Designing a minibinder against kynureninase

The target is kynureninase from unclassified Anaerolineae.

Target sequence: MQTFSPSRSFALNAALDPLLDAGLERMRRKSILLTDYLTYLTDTILVPLGFELGSPRDFERRGSHVSLRHPDAYCVIRALVDEMNVIPDFREPDNIRFGLAPLYTTFAEVWDTVDRIRTVIVEKRHEKYSRERLAVT

Starting binder sequence: QSRFEQEKEWATFFLEEHLFDLKAEGKGDSANAKAIEKYKKKLEEAEDEEELKAAMRAFSEKFPQFRKGLEPLLQ

Every structure and binding outcome here is a computed prediction, not a measurement.

What happens when the starting binder is changed from E to H at position 16 and from E to K at position 17? Both glutamates lie in helix 1, and their contacts are unknown because the starting design has no reliable placement on the target.

Result: The variant is predicted to bind more weakly, so the starting design remains the current lead. It cannot be placed reliably either, leaving no contacts to explain the difference.

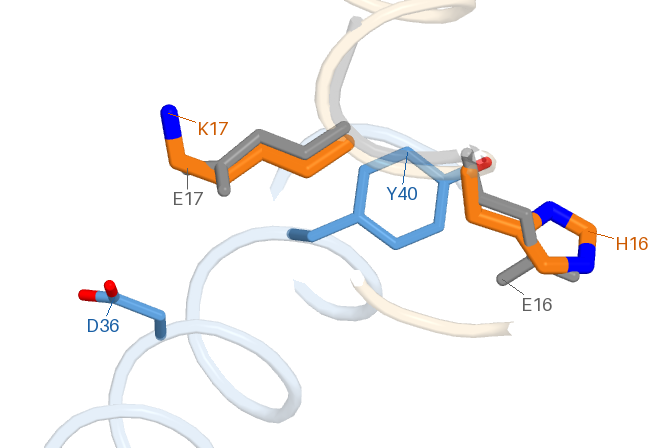
E to H at position 16 and E to K at position 17 near target D36 and Y40, with the old binder laid onto the new pose, old side chains gray, new ones orange and target residues blue. Throughout, dashed lines are the polar contacts of just the one model drawn; the text counts only contacts that most of the models share.

How does the binder respond to F to V at position 20 and E to Q at position 25? These helix 1 residues also have no assignable contacts in the starting design.

Result: The pair is computed to be favorable and is carried forward. The binder now has a defined pose, although neither V20 nor Q25 steadily touches the target, so the benefit may be indirect.

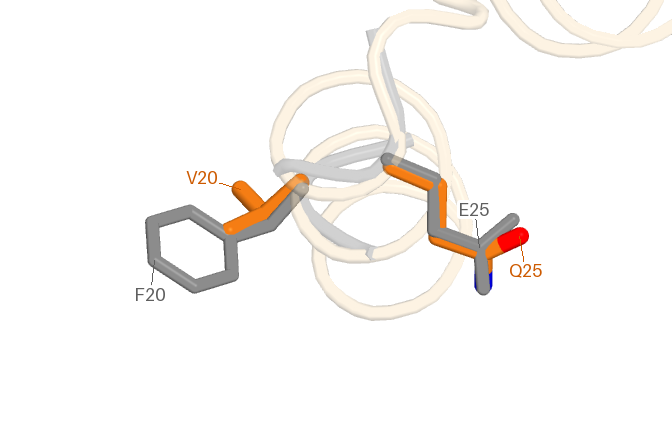
F to V at position 20 and E to Q at position 25, with the old binder laid onto the new pose and no target residue close enough to draw.

What does Q to K at position 1 do? This glutamine sits in the loop that begins the binder and makes no lasting contact with the target.

Result: Predicted binding is essentially unchanged, and the edit is not kept. K1 finds no steady partner either, which probably explains why the added charge matters little.

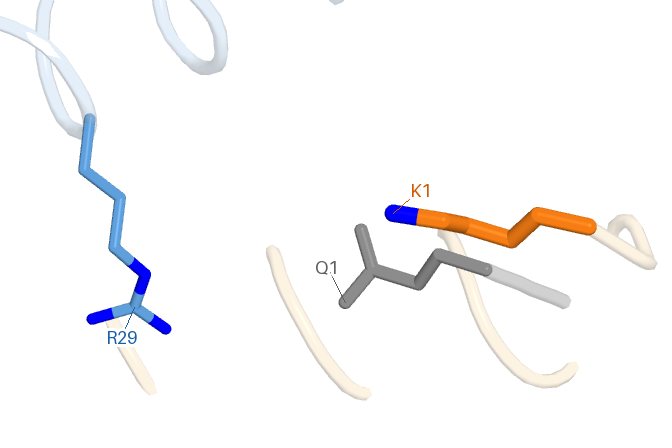
Q to K at position 1, shown with target R29.

What follows from E to R at position 71 and P to E at position 72? In the binder's closing loop, E71 grazes target W111, while P72 rests against target L41 and W111.

Result: This variant is predicted to bind far more weakly and is dropped. It has no dependable pose. Replacing a rigid, nonpolar proline with a charge may spoil a hydrophobic contact, though the charge reversal at position 71 could also contribute.

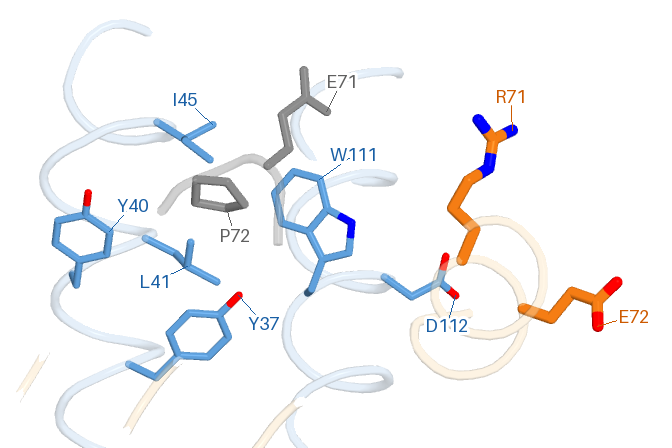
E to R at position 71 and P to E at position 72, laid onto the earlier pose near target Y37, L41 and W111.

How do E to D at position 17 and K to P at position 68 affect the design? Binder E17 in helix 1 brushes target K30, and binder K68 in the closing loop just reaches target W111.

Result: The edits are computed to be unfavorable, and the current lead stands. The pose becomes uncertain, so no new contacts can be read. Proline may restrict the loop's shape, but its effect cannot be separated from that of the aspartate.

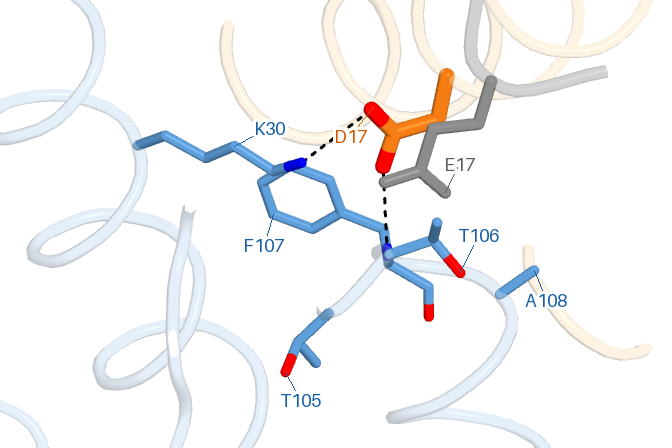
E to D at position 17, with target K30, T106 and F107.

What comes of Q to R at position 6 and Q to I at position 75? Binder Q6 in helix 1 lightly touches target D36, while Q75, at the binder's end, has no regular partner.

Result: The binder is predicted to bind more weakly, so neither edit is kept. R6 only grazes target D36, forming no salt bridge despite the opposite charges, and I75 makes no steady contact. The contacts do not explain the decline.

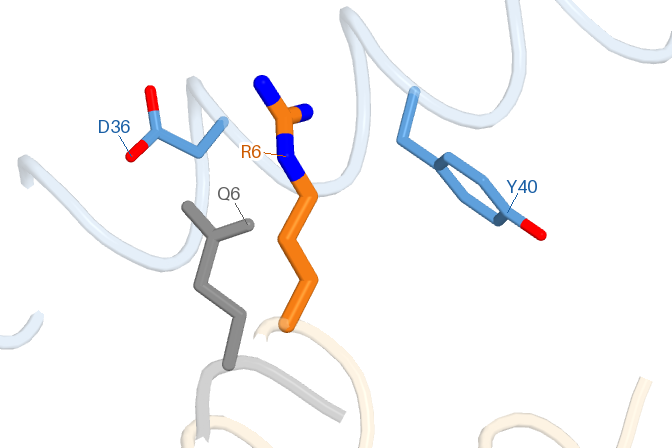
Q to R at position 6, beside target D36 and Y40.

What is the effect of E to D at position 9 with L to M at position 73? Binder E9 in helix 1 lies against target L33, and binder L73 in the closing loop has no consistent contact.

Result: This combination is computed to be unfavorable and is set aside. M73 now leans on target Y37, but D9 hardly reaches target L33. Aspartate is one carbon shorter than glutamate, and the lost packing may outweigh whatever methionine adds.

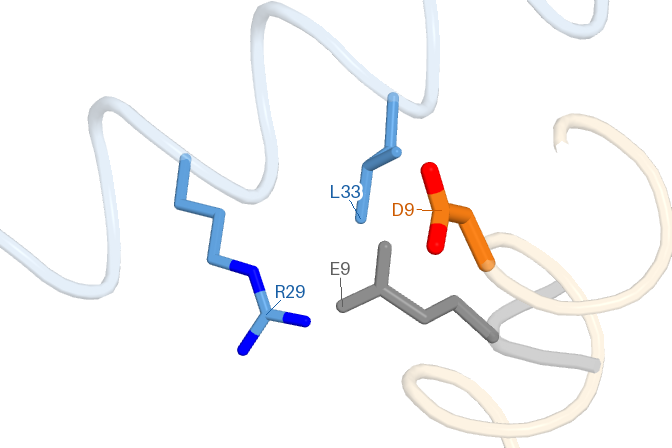
E to D at position 9, next to target R29 and L33.

How does the design fare with F to E at position 14 and K to G at position 68? Binder F14 in helix 1 packs against target F107, and loop residue K68 skims target W111.

Result: The variant is predicted to bind far more tightly and becomes the current lead. E14 lightly touches target F107 and A108, G68 brushes target A108 and W111, and binder E71 now packs against W111. Removing a bulky ring and adding a flexible glycine may let the helix and loop settle better, but neither edit can be credited alone.

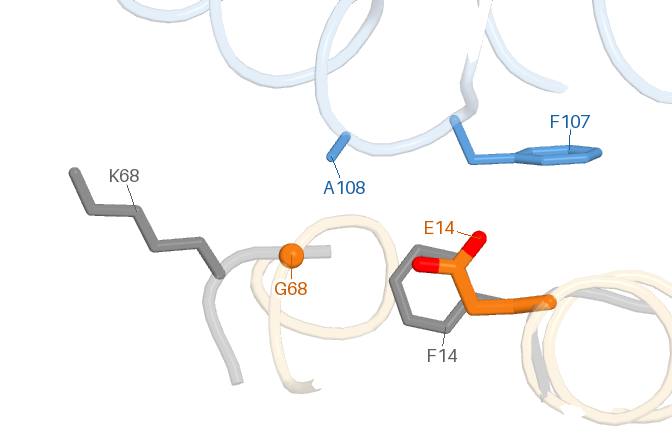
F to E at position 14 and K to G at position 68 near target F107 and A108, with the old binder laid onto the new pose.

What happens with E to P at position 7 and E to A at position 17, both in helix 1? In the current lead, E7 grazes target Y40, while E17 forms salt bridges with target R26 and K30 and lies along K30.

Result: The pair is computed to be strongly unfavorable and is discarded. No reliable pose remains. Alanine cannot pair with the target's positive charges, and proline tends to disrupt helices, so either edit could be responsible.

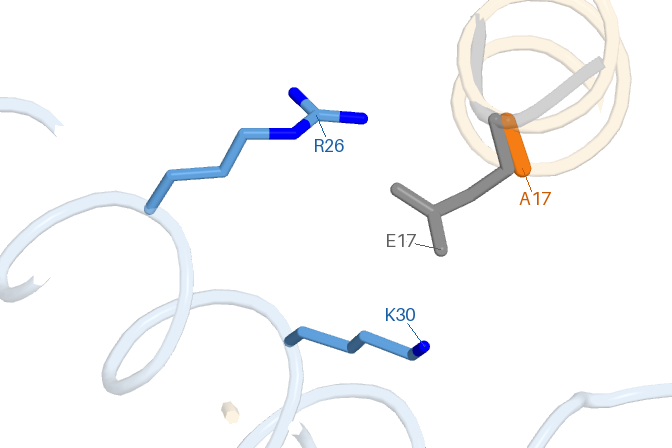
E to A at position 17, laid onto the earlier pose beside target R26 and K30.

What do W to Y at position 10 and F to E at position 13 do to the design? In helix 1, W10 hydrogen bonds to the backbone of target L33 and nestles among target L33, D36, Y37, Y40 and F107. Binder F13 packs against target R26, R29, K30, L33 and F107.

Result: With these edits the binder is predicted to bind far more weakly, and the current lead stays. Its placement becomes uncertain. The original rings probably form the interface's nonpolar core, which a smaller ring and a carboxylate may fail to fill, even with positive charges nearby.

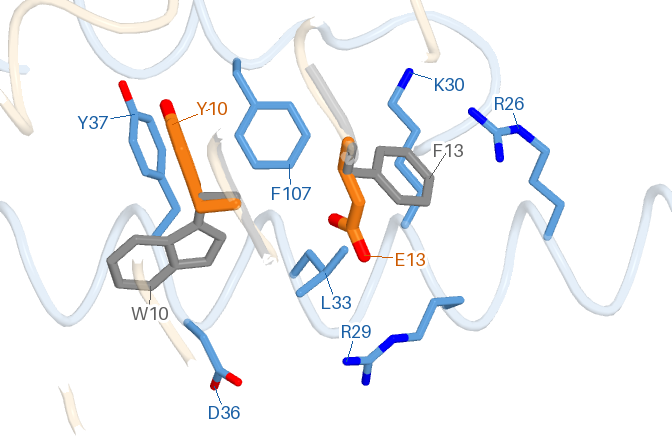
W to Y at position 10 and F to E at position 13, laid onto the earlier pose among target R26, K30, L33, Y37 and F107.

How does K to Q at position 62 play out? This binder lysine is in helix 3 and has no sustained contact with the target.

Result: The edit is computed to be favorable and joins the current lead. Q62 has no steady contact either, but packing shifts elsewhere. Binder E14, L70 and L73 gain packing against target F107, Y37 and Y40, respectively, while binder E71 loses its packing with target W111 and binder P72 with target Y37. Removing the charge may act indirectly, by adjusting how the loop sits.

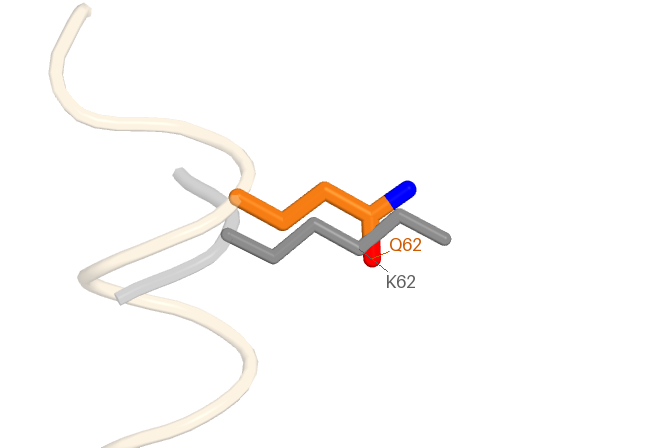
K to Q at position 62, with no target residue near enough to draw.

What if W to Y at position 10 is paired with F to Y at position 13? Binder W10 still bonds to the backbone of target L33 amid the same neighbors, and binder F13 lies against target R26, K30 and L33.

Result: The variant is predicted to bind far more weakly and is not kept. It lacks a trustworthy pose, suggesting that aromatic character alone is insufficient. Tyrosine lacks tryptophan's broad ring and NH donor at position 10 and adds a possibly ill-fitting hydroxyl at position 13, though neither edit is tested alone.

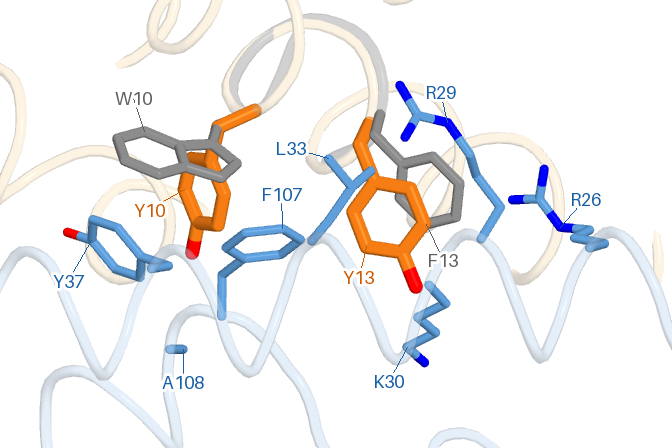
W to Y at position 10 and F to Y at position 13, laid onto the earlier pose among target R26, K30, L33, Y37 and F107.

How does the binder take V to E at position 20 and G to A at position 69? V20 in helix 1 just touches target R26, and loop residue G69 hydrogen bonds through its backbone to target Y37.

Result: These edits are computed to be strongly unfavorable and are dropped. The binder no longer has a clear pose. Alanine's methyl group may crowd the loop or disfavor a backbone shape that glycine allows, although E20 could share the blame.

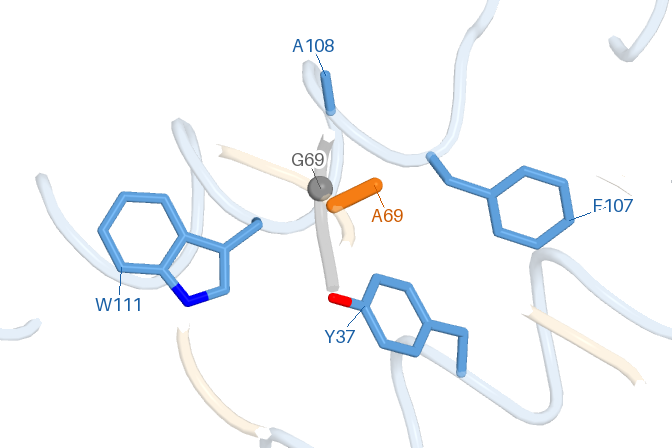
G to A at position 69, with target Y37, F107, A108 and W111.

What results from R to L at position 3 together with V to E at position 20? Early in helix 1, R3 hydrogen bonds to target Y40 and packs against it, while V20 brushes target R26.

Result: This design is predicted to bind far more weakly, leaving the current lead in place. L3 keeps the packing with target Y40 but cannot make the hydrogen bond, E20 finds no steady partner, and binder P72 loses its packing with target L41. The missing bond is a plausible cause, but E20 appears in this loss and the previous one, so it may be costly too.

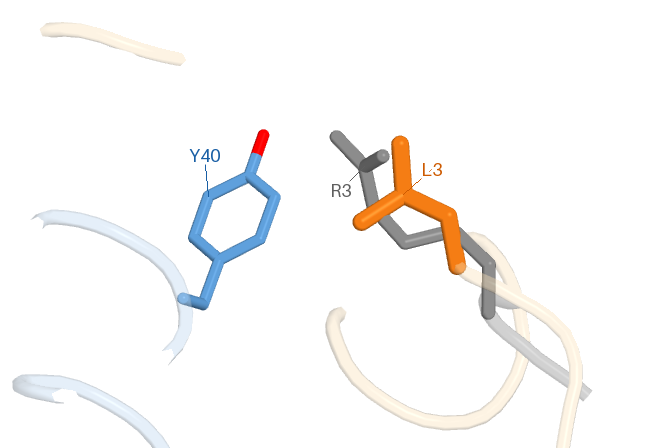
R to L at position 3, beside target Y40.

What is the outcome of E to D at position 17 with E to R at position 71? Binder E17 forms salt bridges with target R26 and K30 and packs against K30, while loop residue E71 now has no steady contact.

Result: The combination is computed to be strongly unfavorable and is not adopted. D17 keeps the glutamate's contacts, and R71 has no lasting partner. Binder E16 gains packing with target R26, while binder P72 loses it with target L41. Contacts at the edited positions do not explain the drop, though a shifted loop might.

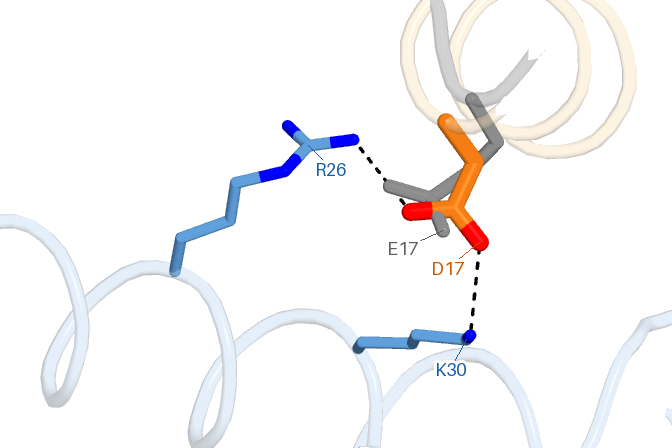
E to D at position 17, with target R26 and K30.

What does E to A at position 14 do on its own? In the current lead, this helix 1 glutamate rests against target F107.

Result: The variant is predicted to bind far more weakly, so E14 stays. A14 only grazes target F107. Binder E17 loses its salt bridge to target R26 and its packing with K30, instead meeting target T106 and bonding to the backbone of F107. Binder L70 loses its packing with target Y37, while binder E71 gains a hydrogen bond to target W111. Alanine may be too small to hold the helix in position, and the new contacts apparently do not compensate.

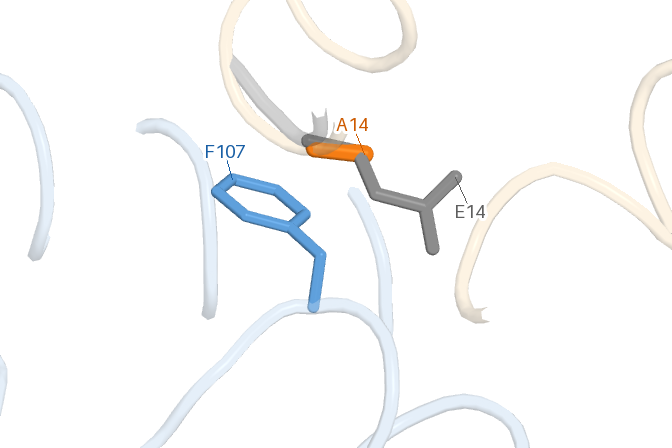
E to A at position 14 beside target F107, with the old binder laid onto the new pose.

The best design overall carries F to E at position 14, F to V at position 20, E to Q at position 25, K to Q at position 62 and K to G at position 68. It is predicted to bind far more tightly than the starting design, with a confidently modelled interface.

Final binder sequence: QSRFEQEKEWATFELEEHLVDLKAQGKGDSANAKAIEKYKKKLEEAEDEEELKAAMRAFSEQFPQFRGGLEPLLQ

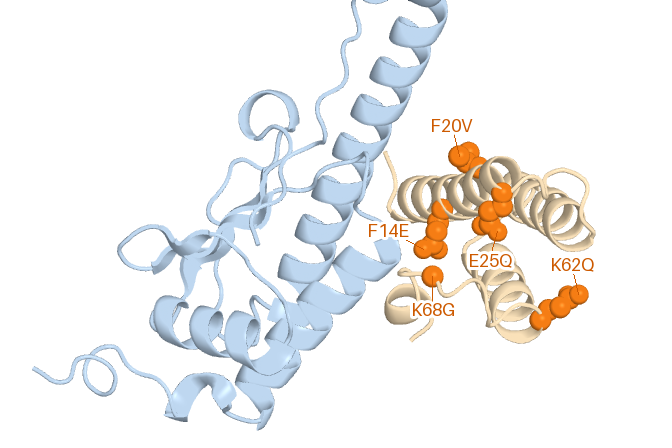
The whole final complex, with the target pale blue, the binder pale orange and side chains that differ from the start as orange spheres.

Against this target, the predictions favor a binder helix with an aromatic center and charged flanks. Binder W10 sits among target L33, Y37, Y40 and F107, and binder F13 covers target L33 and the stems of R26 and K30. Glutamate at position 9 pairs with target R29, glutamate at position 17 with target R26 and K30, and arginine at position 3 hydrogen bonds to target Y40. At position 14, beside target F107, glutamate is strongly favored over alanine.

In the closing loop, the predictions favor glycines at positions 68 and 69 and nonpolar L70, P72 and L73 against the target patch of Y37, Y40, L41, F107 and W111, with binder R67 pairing with target D112. Away from the interface, they prefer glutamine to lysine at position 62. They argue against replacing the binder's W10, F13, G69 or P72, shortening its interface glutamates, or introducing leucine at position 3, proline at 7 or 68, glutamate at 20 or arginine at 71. Most of these cautions come from paired edits, so each substitution's own share remains uncertain.